The binder covered a mostly helical surface of a GatB/YqeY domain-containing protein from Bacillota. Several helices and a short loop there presented methionine, leucine and aromatic side chains, interspersed with charged and polar groups. The binder was a helical miniprotein of 71 residues. Every structure and every effect of a mutation described here was computed, not measured.

Target sequence: MILEQLKEKMKESMKAKDKFTLTTVRMTINKLQQKSKELGRDLNEAEEIDVLTKEVKQRKDAVKMFDREDLIEQYEKEVKIIEQYLPEQMSEEEVMKLVNEKCQAEELSGPQDMGKAMKTIMPLVKGKADGNMVKECVSRVLKG

Starting binder sequence: SPSEAARAIARVAFDIIRALENNKPVSEEMLKRFSRLVAHFEREYGGPDKAVRSFVKDVVGRVEIELEINQ

Predicted structure:
Amino acid sequence: MILEQLKEKMKESMKAKDKFTLTTVRMTINKLQQKSKELGRDLNEAEEIDVLTKEVKQRKDAVKMFDREDLIEQYEKEVKIIEQYLPEQMSEEEVMKLVNEKCQAEELSGPQDMGKAMKTIMPLVKGKADGNMVKECVSRVLKG
Amino acid sequence: SPSEAARAIARVAFDIIRALENNKPVSEEMLKRFSRLVAHFEREYGGPDKAVRSFVKDVVGRVEIELEINQ
């Protein structure tokens, strides 16, 4: 369970006096606990991955909004910490291969099938690939 | 624009966070500016655009966590 790994990392960070990692891990634990409270139960692993994936995406999007190098660096460091708890990332080539296979299998083509293609593909790549990169891959495949 | 308002909020928020991290005082003027920028954003851009609003909520939450840790 990712929550247990993060709690252990929090203890390690406290012993090491690593305030940056401690703060990042605490923010992540808080998001997991907030989601668990919203659902009224503990999260399963897929739900934990979803929370962390959204935290990574939010930070990657935020970096695009900054013109200060120190803020960009901070957010990028946080992403690296959080990504350690996500599944191994897929390359663009791996995503393109998967998208081609699924679009052929479902006979999806053209921009009108974008929504259905994303609905089919996203569950298979959640936590393993950047959502914007996946969307671009799907768009390219649907164009033909 | 909502993105410009969000960037302004972020700049002041991280100045506050940096001061707290370095055990420096956070001026009353910085706190007032932060509060006014957030209030302005909520008043003018509190509509349904989720991405920018989510970013602002995250930045506000960071200030809150840092204030808790450094008290």

In the starting model, the binder's first helix set Ala10, Phe14 and Arg18 against the stretch of the target from Phe66 to Tyr75. Its third helix contributed Phe55, which lay against the target's Ala62, Met65, Phe66 and Tyr75, along with Asp58, Arg62, Ile65 and Asn70. Each step mutated the reference, meaning the best design up to that point, and was judged against it. All mutations were in the binder.

Step 1 was R18K, in the first helix. Arg18 had formed a salt bridge with the target's Asp70 and a hydrogen bond to its Gln74. In terms of predicted binding, R18K was a step backward, and the starting design remained the reference. The variant could not be placed on the target with confidence, so there were no new contacts to read. Lysine keeps the charge but is shorter and offers fewer hydrogen-bonding directions, so in this background it may have been unable to serve both partners.

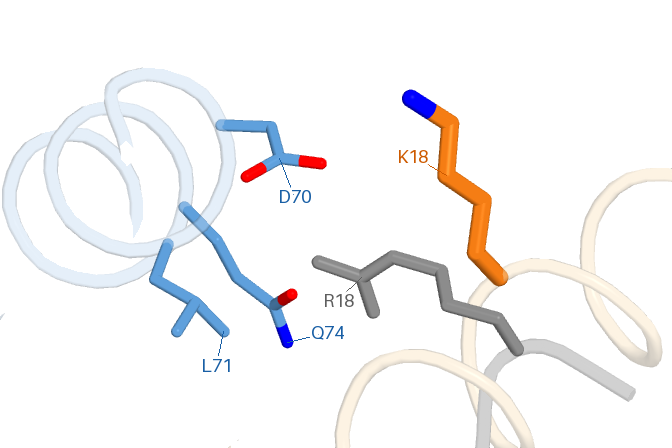
R18K beside the target's Asp70, Leu71 and Gln74, with the old side chain in gray, the new one in orange and target residues in blue. Dashes in these pictures mark polar contacts in a single prediction; some don't hold up in repeat predictions, and the text doesn't count them.

Step 2 was R62A, in the third helix. Arg62 had rested on the target's Met27 and Tyr75, hydrogen-bonded to that tyrosine and paired with Glu78, while sitting near the like charge of Arg59. The R62A variant was predicted to bind the target worse and was dropped. Its position on the target was uncertain. A methyl group can replace neither arginine's long stem nor its charged tip, and those losses probably outweighed any relief from repulsion.

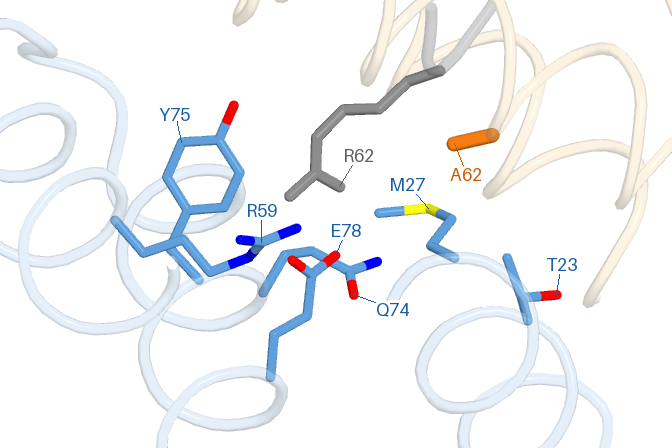
R62A with the target's Met27, Arg59, Tyr75 and Glu78.

Step 3 was R11E, a charge reversal in the first helix. Arg11 had only grazed the target's Arg68. The mutation tended to improve modelled binding, and the variant became the reference. Glu11 now lay against Arg68, and placing an acid beside that positive side chain was the likely benefit, although no salt bridge between them was seen. The rest of the interface adjusted too. The binder's Arg7, Phe14 and Glu21 picked up contacts with the target's Phe66, Asp70 and Phe20, respectively. The binder's Arg62 was no longer close to the target's Arg59, while Arg18 gave up its hydrogen bond to the target's Gln74 and Asp58 lost touch with the target's Gln58.

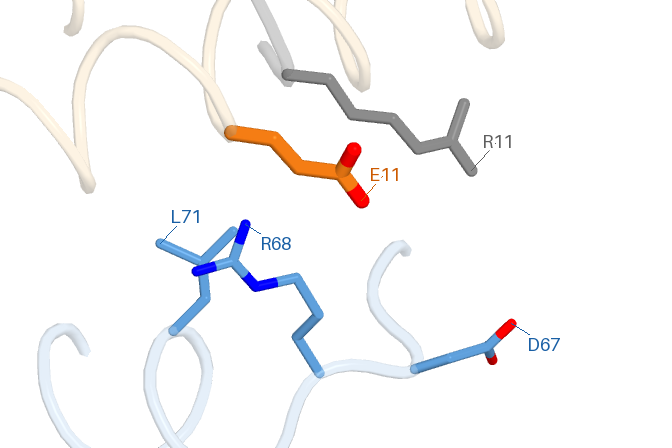
R11E with the target's Asp67, Arg68 and Leu71.

Step 4 was E21L, near the end of the first helix. Glu21 had leaned on the target's Phe20. The E21L variant showed greatly reduced binding in the prediction and was not kept. No reliable arrangement of the complex emerged. Leucine might seem a natural partner for an aromatic ring, so the old contact did not explain the result. Possibly the acid suited an exposed site near the target's Lys19 better than a hydrocarbon did.

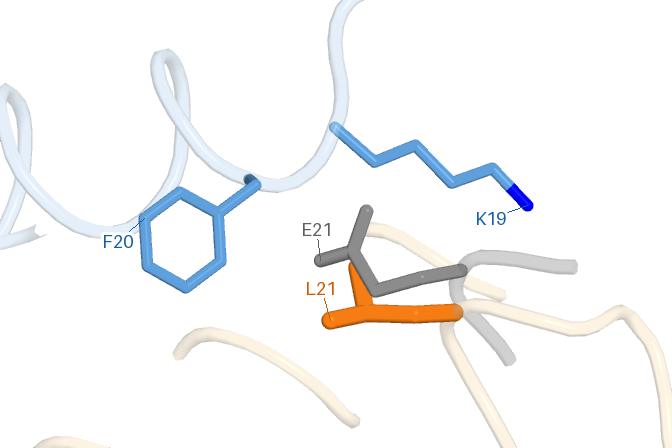
E21L with the target's Lys19 and Phe20.

Step 5 combined A10R in the first helix with I69V in the third. Ala10 had sat against the target's Phe66, and Ile69 against its Lys19, Leu22 and Thr23. The computed verdict on the pair was a large loss, and neither mutation was retained. The model settled on no dependable binding position. Arginine could have crowded a site that fitted alanine, or valine could have left a gap by removing a carbon. Since neither was tried alone, the blame could not be assigned.

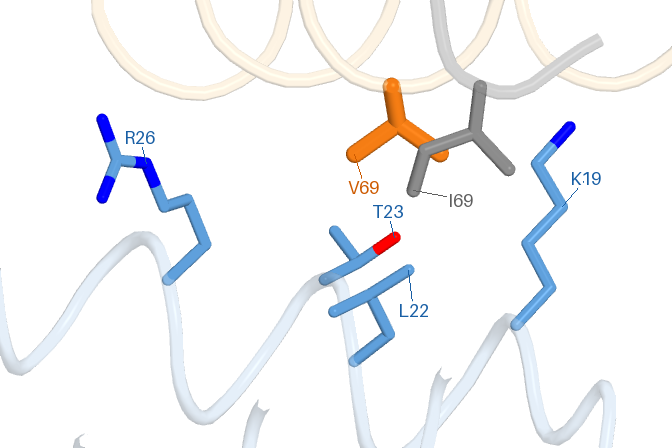
I69V with the target's Lys19, Leu22, Thr23 and Arg26.

Step 6 was A51L, in the third helix. Ala51 had made no consistent contact with the target. Following A51L, predicted binding was reduced, and the reference stood. Leu51 did not engage the target either. Elsewhere, the binder's Arg62 lost its packing against the target's Phe20, and Arg18 was no longer near the like charge of the target's Arg68. The cause was probably indirect, perhaps a larger side chain disturbing how the binder's own helices fitted together.

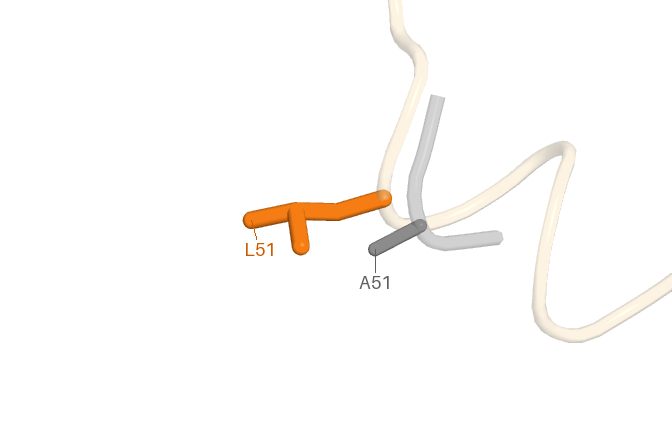
A51L, with no target residue near enough to be drawn.

Step 7 was R62Q. In the current reference, Arg62 lay along the target's Phe20, Thr23 and Met27, donated hydrogen bonds to Thr24 and the backbone of Phe20, and formed a salt bridge with Glu78. As far as computed binding went, R62Q fell behind the reference and was discarded. Gln62 kept the packing on Met27 and a hydrogen bond to Glu78 but none of the other contacts, while the binder's Glu11 gained one with the target's Phe66. Shorter and uncharged, glutamine apparently could do only part of arginine's job.

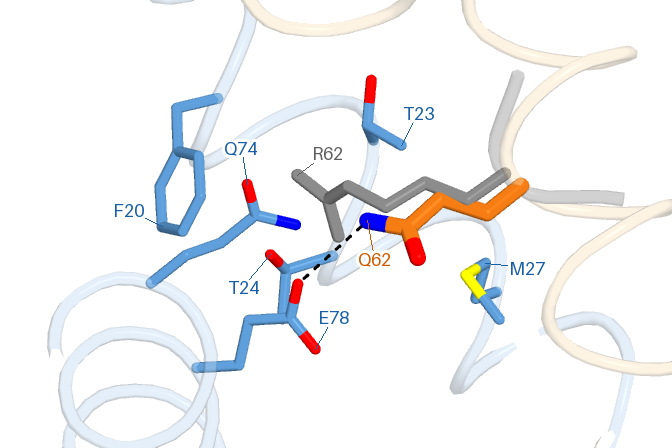
R62Q with the target's Phe20, Thr23, Thr24, Met27 and Glu78.

Step 8 was I65V, about one turn further along the third helix. Ile65 had nestled among the target's Thr23, Arg26 and Met27. The I65V variant was expected to bind the target far worse, so isoleucine stayed. The complex was too uncertain for its contacts to be interpreted. The two residues branch alike and differ by one carbon, which suggested that isoleucine's extra reach was needed to fill the space against this target helix.

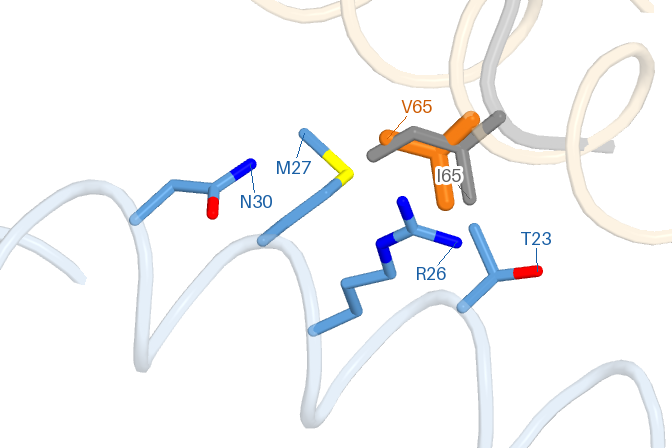
I65V with the target's Thr23, Arg26, Met27 and Asn30.

Step 9 was R62Y, replacing the arginine that linked the target's Phe20, Thr23, Thr24 and Met27 with Glu78. This mutation tended to worsen predicted binding by a wide margin and was set aside. The model found no convincing way to seat the variant. Tyrosine offers bulk and a hydroxyl group, but its ring is rigid and neutral. Together with the alanine and glutamine results, this pointed to a site that favored a long, flexible side chain ending in a positive group with several hydrogen-bond donors.

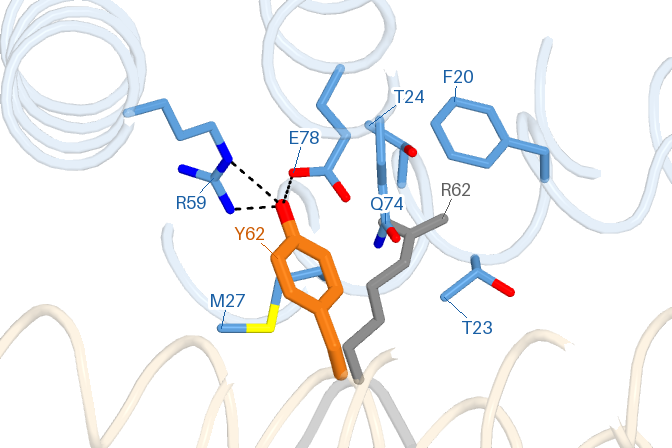
R62Y with the target's Phe20, Thr23, Thr24, Met27 and Glu78.

Step 10 combined F14L and R18K, on neighboring turns of the first helix. Phe14 had covered the target's Asp70, Leu71 and Gln74. Arg18 had paired with Asp70 while lying close to the like charge of the target's Arg68. The double variant showed improved binding in the model and became the reference, carrying both mutations forward. Leu14 touched the same target residues as phenylalanine had, and Lys18 kept the salt bridge without the close approach to Arg68. The binder's Ala10 gained contact with the target's Leu71, and its Arg7 lost contact with the target's Met65.

A smaller residue at position 14 may have let the helix settle closer, and lysine may have eased a repulsion, but neither could be credited alone. R18K had lowered predicted binding in step 1, when the binder still had Arg11 and Phe14, and when Arg18 still held a hydrogen bond to the target's Gln74. Its effect may therefore have depended on its neighbors.

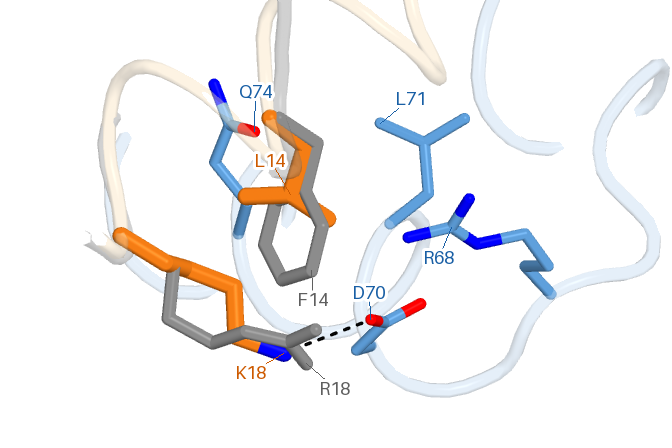
F14L and R18K with the target's Arg68, Asp70, Leu71 and Gln74.

Step 11 was E11W. Glu11 had rested against the target's Arg68. The predicted verdict was a heavy loss, and glutamate was retained. Trp11 still touched Arg68, so the mere presence of a contact did not account for the difference. Tryptophan can stack against arginine, but here the removal of the negative charge, perhaps compounded by the bulk of the ring, seemed to matter more.

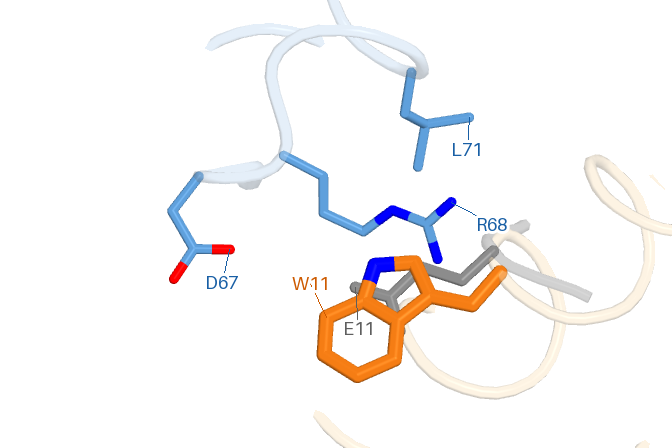
E11W with the target's Asp67, Arg68 and Leu71.

Step 12 was I69Y, near the end of the third helix. Ile69 had been in contact with the target's Lys19 and Leu22. After I69Y, modelled binding was reduced, and the reference did not change. Tyr69 met the same partners and gained no others, leaving the drop without a clear explanation. A large, flat ring with a polar tip may simply have fitted this patch less well than a compact aliphatic side chain.

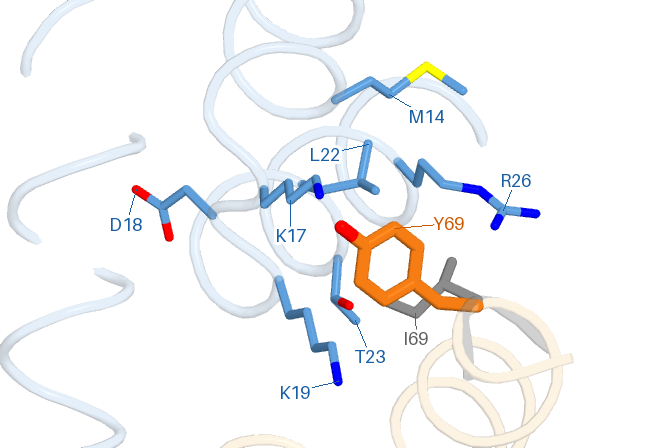
I69Y with target residues including Lys19, Leu22, Thr23 and Arg26.

Step 13 was E11I, another replacement of the glutamate that lay against the target's Arg68. In terms of expected binding, E11I was a setback and was not adopted. Ile11 touched both Arg68 and Leu71 on the target, but the binder's Ala10 lost its own contact with Leu71, and its Asp15 lost a salt bridge with Arg68. Glutamate had now fared better than arginine, tryptophan and isoleucine at this position. The simplest inference was that negative charge near the target's Arg68 was worth more than extra hydrophobic surface.

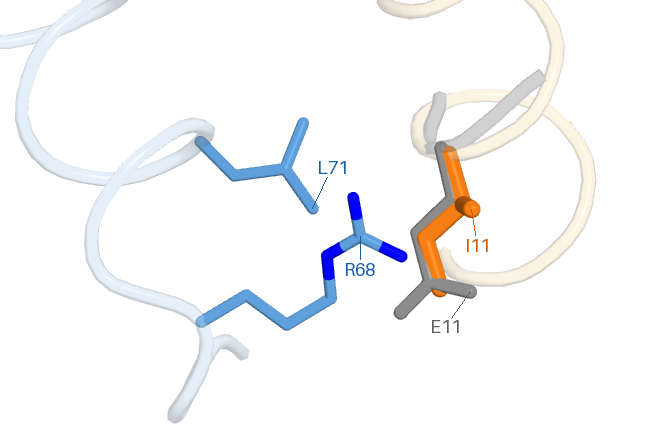
E11I with the target's Arg68 and Leu71.

Step 14 was L14I. Leu14 had lain across the target's Asp70, Leu71 and Gln74. The L14I variant was predicted to bind the target about as well, and leucine stayed in the reference. Ile14 reached the same partners. The site appeared to accept a medium-sized aliphatic side chain wherever its branch fell.

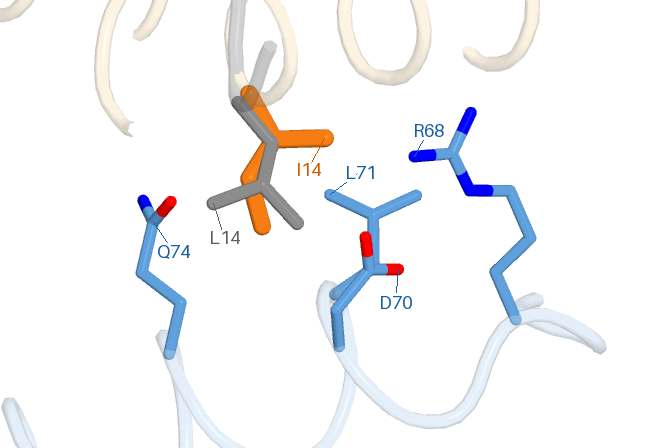
L14I with the target's Arg68, Asp70, Leu71 and Gln74.

Step 15 was V52K, in the third helix. Val52 had no lasting contact with the target. This mutation tended to improve computed binding, and the variant took over as the reference. Lys52 reached the target's Met65, a residue also contacted by the binder's Phe55. No salt bridge appeared, so the gain plausibly came from lysine's long hydrocarbon stem extending the packed area while its charged end remained in solvent.

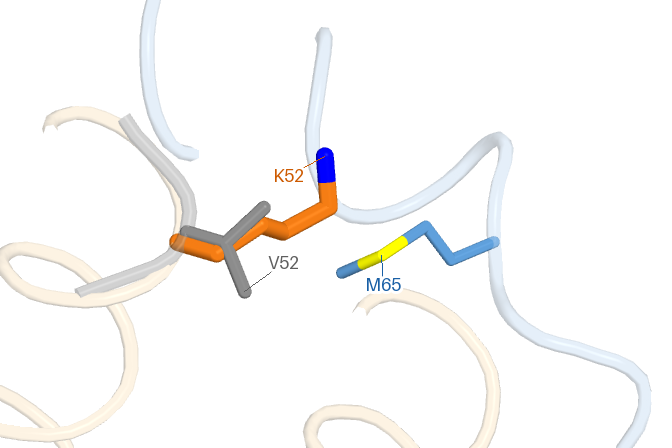
V52K with the target's Met65.

Step 16 was G61E, in the middle of the third helix. Gly61, having no side chain, had made no regular contact with the target. The G61E variant showed essentially unchanged binding in the prediction and was not carried forward. Glu61 formed a hydrogen bond to the target's Asn30, while the backbone hydrogen bond between the binder's Leu20 and the target's Lys19 disappeared. The two may have offset each other, and an exposed hydrogen bond often adds little because water competes for both partners.

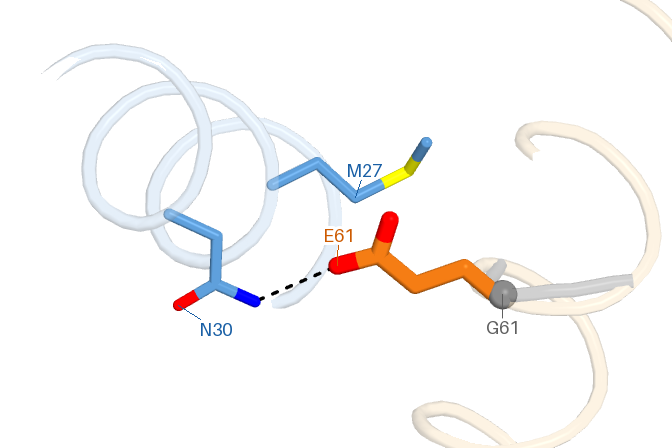
G61E with the target's Met27 and Asn30.

Step 17 was N23D, in the loop after the first helix. Asn23 had hydrogen-bonded to the target's Lys19. The modelled verdict was neutral, so asparagine remained. Asp23 turned the hydrogen bond into a salt bridge with the same lysine. At the edge of the interface, the added attraction may have been cancelled by the cost of drawing a charged group partly out of water.

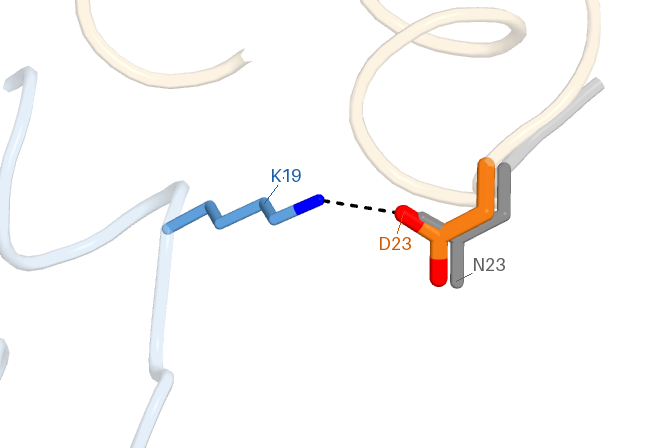
N23D with the target's Lys19.

Step 18 was E66D, in the third helix. Glu66 had both packed against and hydrogen-bonded to the target's Thr23. Following E66D, predicted binding was about the same, and the reference was kept. Asp66 preserved both interactions. The binder's Leu20 lost its backbone hydrogen bond to the target's Lys19, and its Glu21 lost contact with the target's Lys19 and Phe20, at no evident cost. Either acid seemed long enough to satisfy the threonine.

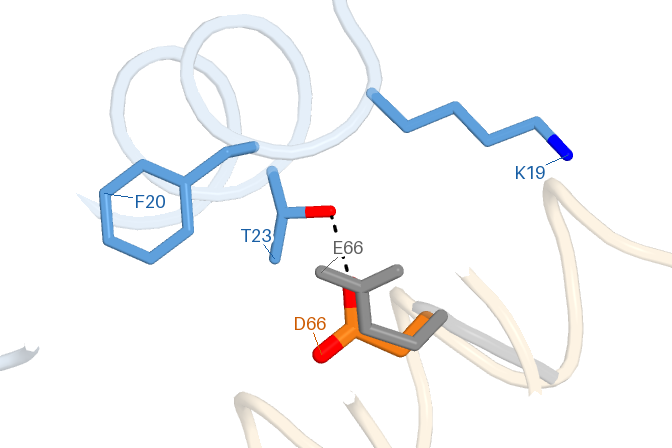
E66D with the target's Lys19, Phe20 and Thr23.

The best design overall was the reference established in step 15, carrying R11E, F14L, R18K and V52K. It was predicted to bind far better than the starting design, and its interface was modelled with confidence.

Final binder sequence: SPSEAARAIAEVALDIIKALENNKPVSEEMLKRFSRLVAHFEREYGGPDKAKRSFVKDVVGRVEIELEINQ

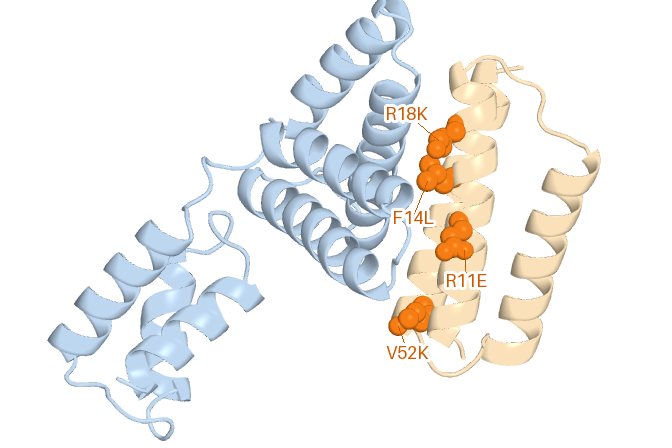
The whole final complex, with the target in pale blue, the binder in pale orange and the side chains that differ from the start as orange spheres.

Taken together, the predictions favored a binder that gripped this target with two helices. On the binder's third helix, they called for arginine at 62, bridging the target's Phe20 to Met27 stretch and Glu78, and isoleucine at 65, filling the space by the target's Thr23, Arg26 and Met27. Isoleucine was preferred to tyrosine at 69, and lysine to valine at 52, beside the target's Met65. The binder's Phe55 held its hydrophobic patch in both the starting and final models, though it was never varied.

On the binder's first helix, the predictions favored an acid at 11, which joined Asp15 in facing the target's Arg68. They also favored leucine or isoleucine at 14, over the target's Leu71, in combination with lysine at 18 opposite the target's Asp70. Alanine at 10 and glutamate at 21 were best left in place, although the evidence for alanine came only from a double mutation.

The changes to avoid, by these predictions, were replacing Arg62, shortening Ile65, enlarging Ala51, putting a positive charge at 11, and trading the acids at 11 or 21 for hydrophobic residues. Polar changes at binder positions 23, 61 and 66 were tolerated but brought no predicted gain, even when they added a hydrogen bond or a salt bridge.